Designing a minibinder against ORF139

The target was ORF139, with the sequence: MERLDRDKALEILNKTSIVLQNQEDFNVSEVRDVYGAKCVTIGYDTEDYFLIYDNNKLTLNSKPNDSGFDNTVTVNSFEDILNTIGEED

The starting binder was: FNMSDKEIKELVKKLSTAAGGGKSQFMTDLNIAVLIIMERNGMTKKQAQTLLKRLIKEYYEYVAEQ

All structures and effects on binding described here came from computation, and none was measured in an experiment.

1. The binder mutations D29->W and E39->W made predicted affinity much lower than that of the starting design. These helix 2 residues had formed salt bridges, D29 with target R32 and E39 with target K57. The candidate could not be placed reliably on the target, but trading complementary charges for bulky, neutral rings was a plausible cause.

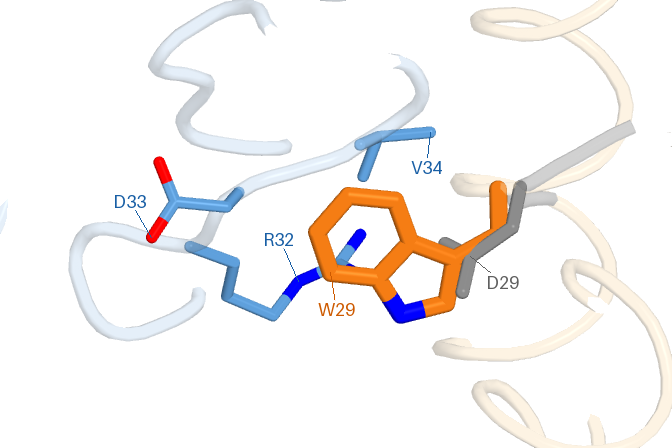
D29->W overlaid on the earlier pose near target R32, D33 and V34, with the old side chain gray, the new one orange and target residues blue. Here and below, any dashes link polar atoms that lie close in one sampled model; the discussion ignores those that don't recur across predictions.

2. With N31->D and A33->S in helix 2, the binder was predicted to bind far more weakly. N31 had rested against target F50 and P64, and A33 against target Y35. No dependable binding geometry emerged, so it remained an inference that added charge or polarity suited these aromatic surfaces poorly.

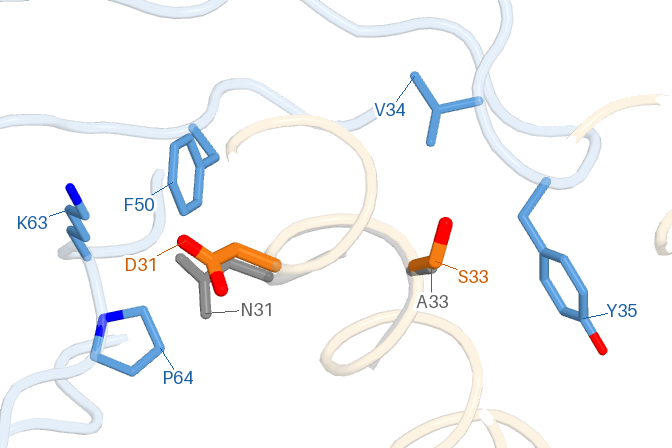
N31->D and A33->S with target Y35, F50 and P64.

3. Combining I32->V in helix 2 with Q49->N in helix 3 made the modelled interaction stronger, and this candidate became the running best. The smaller V32 kept isoleucine's contacts with target V34, F50 and I52 and added C39. Whereas Q49 had only grazed a target loop, N49 lay against its G68 and hydrogen-bonded to the backbone of its F69. Elsewhere, binder Q25 reached target R32, N31 exchanged target P64 for K63 and F69, and M38 left target F69. The shorter side chains may have let the helices settle differently, though neither mutation was tested alone.

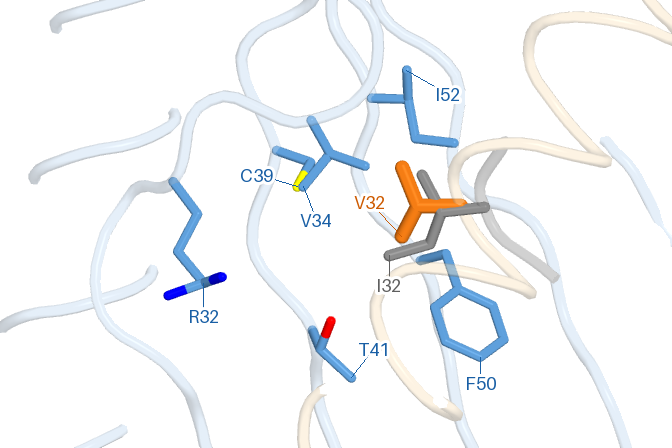
I32->V among target V34, C39, F50 and I52.

4. Predicted affinity fell far below the running best with D29->Q and I37->M, both in helix 2. Q29 still touched target V34 but lost the salt bridge to target R32, while M37 met target Y35 as isoleucine had. Binder L11, Q25 and A48 also lost contacts, although K45 gained a hydrogen bond to the backbone of target D70. As in the first candidate, removing the charge at position 29 was a likely contributor.

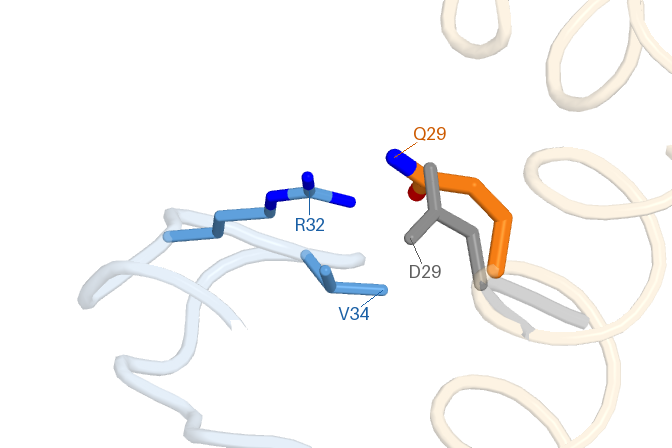
D29->Q beside target R32 and V34.

5. The candidate carrying L11->N in helix 1 and V32->L in helix 2 was predicted to bind more weakly. N11 replaced nonpolar packing against target Y35 with a hydrogen bond. L32 kept valine's partners and also reached target T41, but binder Q25 lost its packing with target R32, and D29 with target V34. Leucine may have displaced its neighbours, or the tyrosine may have been better served by a hydrophobic partner.

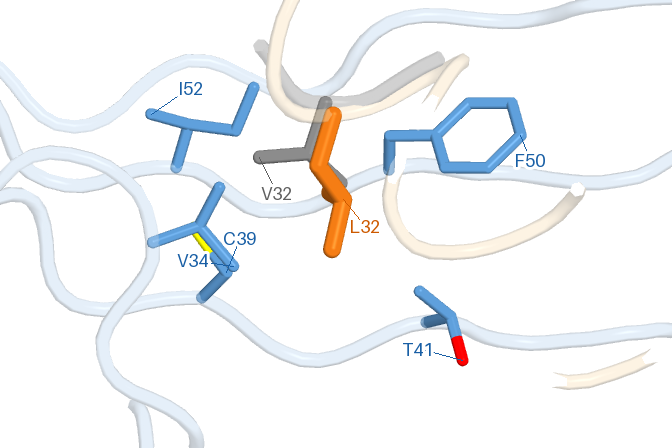
V32->L among target V34, C39, T41, F50 and I52.

6. After L35->V and R40->L in helix 2, the modelled interaction became much weaker. V35 retained target I52, N61 and F69 but no longer reached F50. R40 had made a salt bridge to target D54 and a hydrogen bond to the backbone of target Y35, whereas L40, whose side chain could do neither, found no lasting partner. Binder A48 and L52 also came away from target F69. Either mutation could have accounted for the decline.

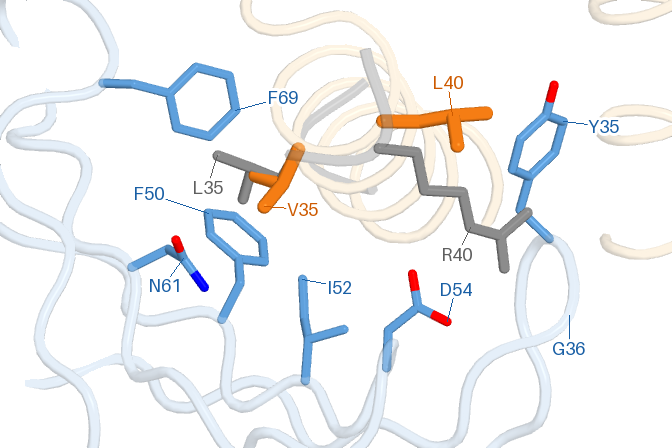
L35->V and R40->L with target Y35, F50, I52, D54 and F69.

7. R40->K in helix 2 and K45->R in helix 3 gave a much lower predicted affinity. In the running best, R40 bonded to target Y35 and D54, while K45 lay along target F69, D70 and N71 and hydrogen-bonded to T72. The new complex was too uncertain to interpret. Since both mutations preserved charge, side-chain shape or hydrogen-bond geometry probably mattered at one or both sites.

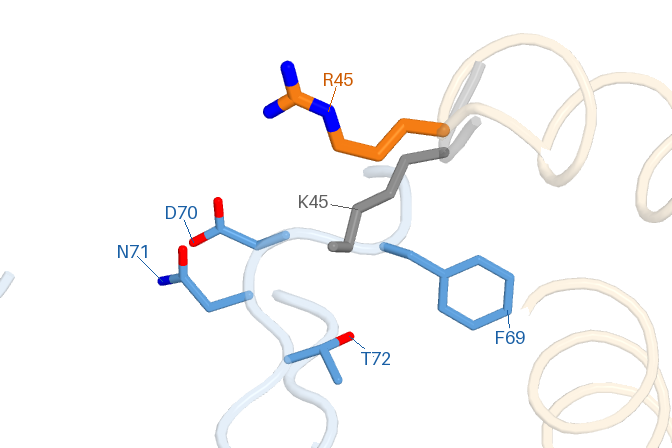
K45->R overlaid on the earlier pose beside target F69, D70, N71 and T72.

8. A binder with L11->M and E39->P was predicted to bind far more weakly. L11 had leaned on target Y35, and E39 at this stage only brushed target K57 and T72. The candidate had no trustworthy placement. Proline lacks the backbone NH used in helical hydrogen bonding, so distortion of helix 2 seemed a likelier cause than the loss of those faint contacts.

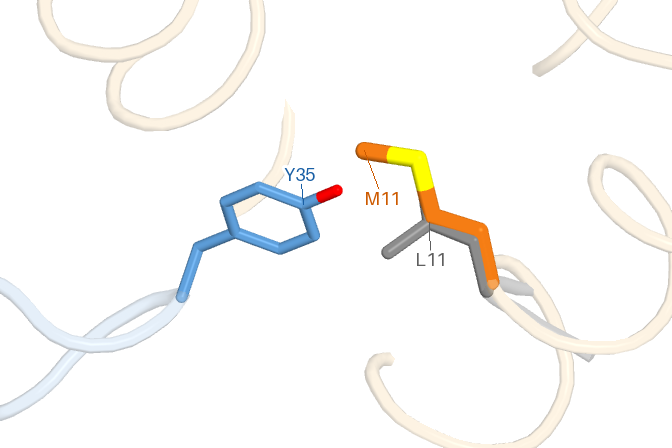
L11->M overlaid on the earlier pose next to target Y35.

9. L15->F in helix 1 and N31->H in helix 2 weakened the modelled interaction greatly. L15 had scarcely reached target V34, whereas F15 packed against target V34 and Y35. H31 kept asparagine's contacts with target F50, K63 and F69, and the only loss was between binder K45 and target D70. The contacts did not explain so large a drop.

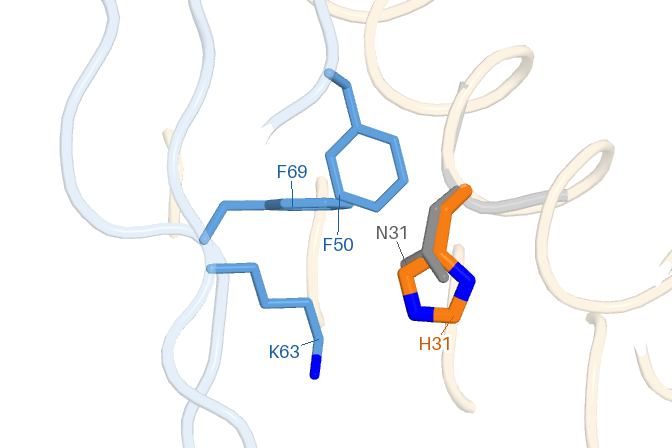
N31->H beside target F50, K63 and F69.

10. Predicted affinity was lower with A18->S in helix 1 and L52->Y in helix 3. Serine, like alanine, only skimmed target R32. Y52 gave up leucine's packing against target F69 for a glancing contact with target K63, and binder K45 lost target F69 and N71. Poorer coverage of the target's F69 ring, perhaps because tyrosine was too large, was the more visible explanation.

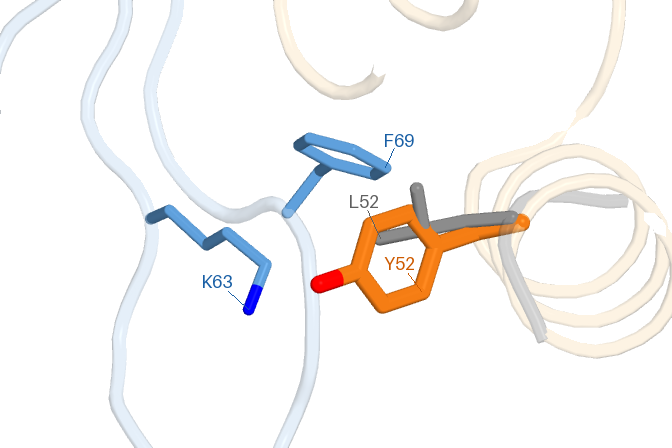
L52->Y near target K63 and F69.

11. With A18->N and K45->F, the binder was predicted to bind more tightly, and both mutations joined V32 and N49 in the running best. Where A18 had hardly touched the target, N18 hydrogen-bonded through its own backbone to target R32 and also bonded to the backbone of target D33. F45 kept contact with target F69, D70 and N71 but gave up lysine's hydrogen bond to T72, and binder A48 lost target F69. The gain could have come from anchoring helix 1, from placing an aromatic ring against the target's phenylalanine, or from both.

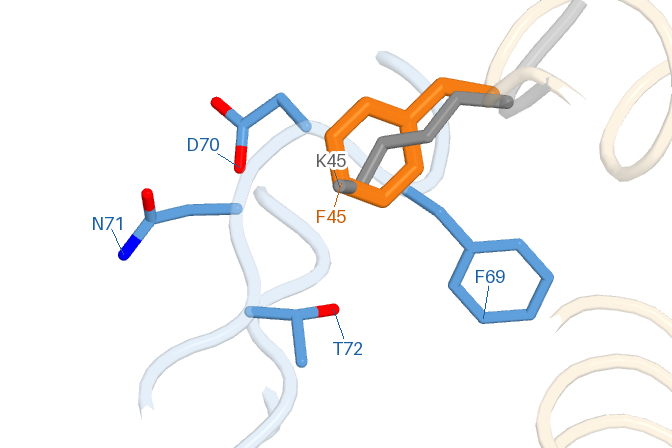
K45->F alongside target F69, D70, N71 and T72.

12. The modelled interaction got weaker when K14->E in helix 1 was paired with N31->E. Position 14 had no stable target contact before or after. E31 kept its packing against target F50, K63 and F69 and added a salt bridge to that lysine. However, binder N18 lost its hydrogen bonds to target R32 and D33, which may have outweighed the new charge pair.

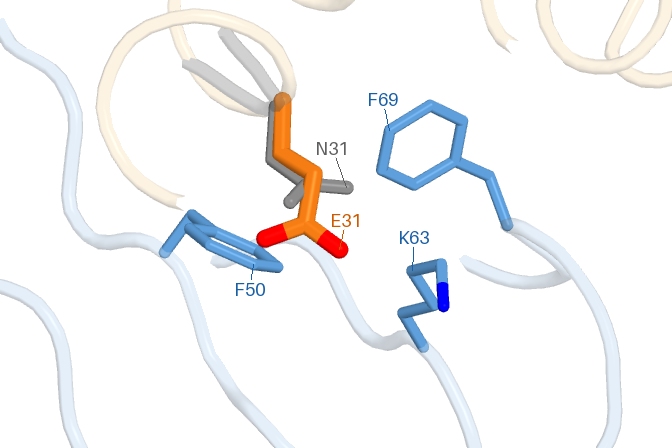
N31->E beside target F50, K63 and F69.

13. L30->A and N31->E, neighbours in helix 2, left predicted affinity about the same, and the running best was retained. Neither leucine nor alanine at position 30 engaged the target steadily. E31 again formed a salt bridge with target K63 but also sat near the negatively charged target D48, so attraction and repulsion may have cancelled. This time binder N18 kept its hydrogen bonds.

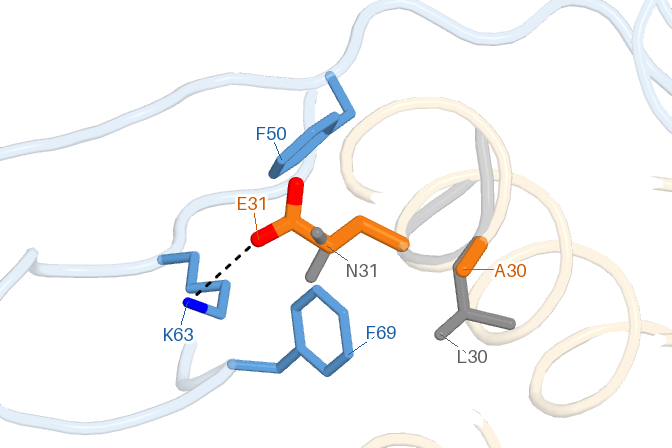
N31->E and L30->A with target F50, K63 and F69.

14. N31->E together with E58->A in helix 3 lowered predicted affinity. Position 58 had no persistent partner in either form. E31 again paired with target K63 close to target D48, and binder N18 lost its backbone hydrogen bond to target R32. Across the E31 candidates, weaker predicted binding coincided with disturbance of N18, suggesting that this anchor mattered and that the extra salt bridge offered little.

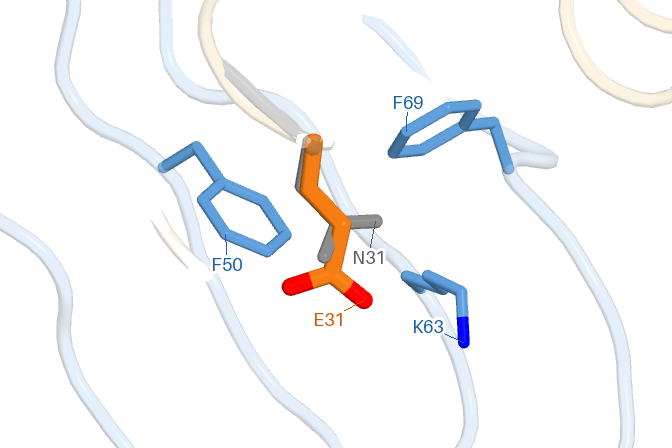
N31->E near target F50, K63 and F69.

15. The modelled interaction was essentially unchanged by I36->T in helix 2 and E61->K in helix 3, and neither was carried forward. T36 kept target Y35 but exchanged target A37 and I52 for D54, while binder position 61 stayed out of steady contact. New packing of binder R40 against target Y35, and of F45 against target T72, may have compensated for the smaller hydrophobic surface.

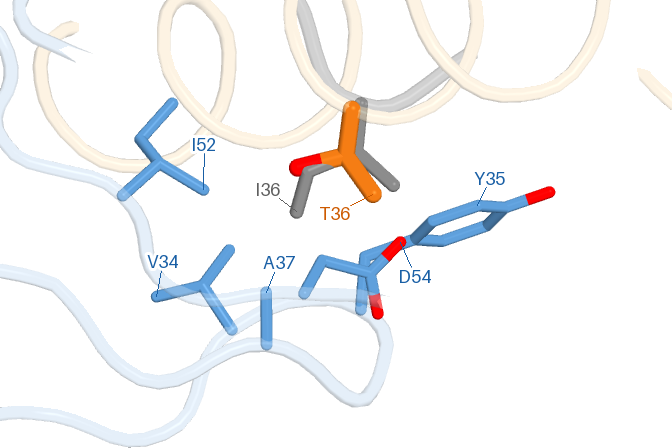
I36->T among target Y35, A37, I52 and D54.

16. The helix 2 mutations V34->R and R40->L produced a candidate predicted to bind much more weakly. Binder V34 had rested on target F69, and R40 had held target D54 and the backbone of target Y35. No credible complex was obtained. Every replacement of R40 had now accompanied a large drop, although always with a second mutation, here one that put a long, charged side chain at a nonpolar contact.

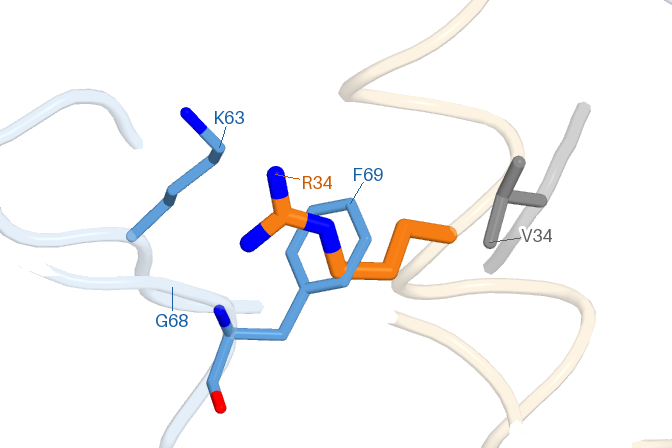
Binder V34->R overlaid on the earlier pose near target K63, G68 and F69.

17. With M38->H and E39->Q in helix 2, predicted affinity stayed about level, so the running best stood. H38 lost methionine's marginal contact with target T72. Q39 replaced the salt bridge that E39 made to target K57 in the running best with hydrogen bonds to target T59 and N61. Neutral polar contacts apparently could stand in for the charge pair here.

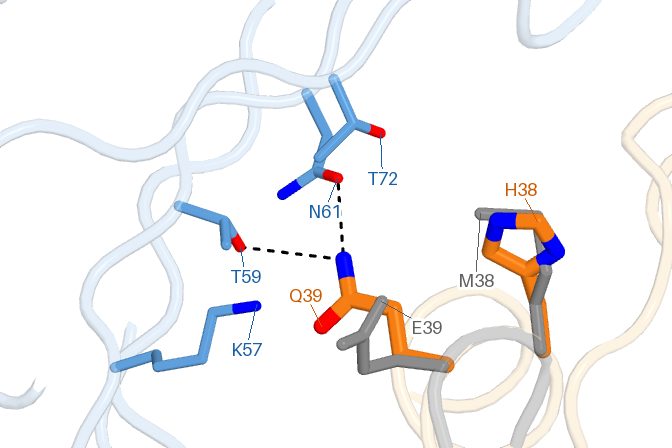
E39->Q and M38->H with target K57, T59, N61 and T72.

The best design overall was candidate 11, which carried A18->N, I32->V, K45->F and Q49->N and was predicted to bind far more tightly than the start, with a confidently modelled interface. Its sequence was: FNMSDKEIKELVKKLSTNAGGGKSQFMTDLNVAVLIIMERNGMTFKQANTLLKRLIKEYYEYVAEQ

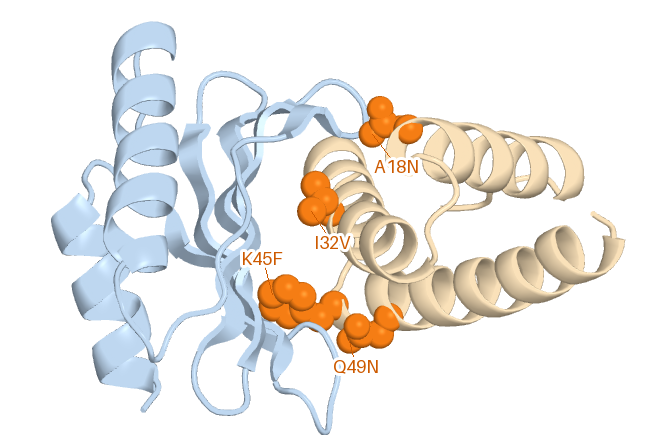
The final complex, with the target pale blue, the binder pale orange and side chains that differ from the start as orange spheres.

Against ORF139, the predictions favored a hydrophobic face on binder helix 2, with V32 and L35 on target F50 and I52, and A33, I36 and I37 joining L11 of helix 1 around target Y35. They also favored surrounding target F69 with nonpolar binder V34, L35, F45 and L52, and placing short amides at positions 18 and 49 to hydrogen-bond to the target backbone. The preferred charges were aspartate at 29, facing target R32, and arginine at 40, facing target D54, while threonine at 36 and glutamine at 39 appeared tolerable.

Because mutations came in pairs, these single-position preferences remained inferences. With that caution, the predictions argued against replacing binder D29 or R40, shortening L35, enlarging V32 or L52, or putting proline in helix 2, and no candidate that replaced N31 raised predicted affinity.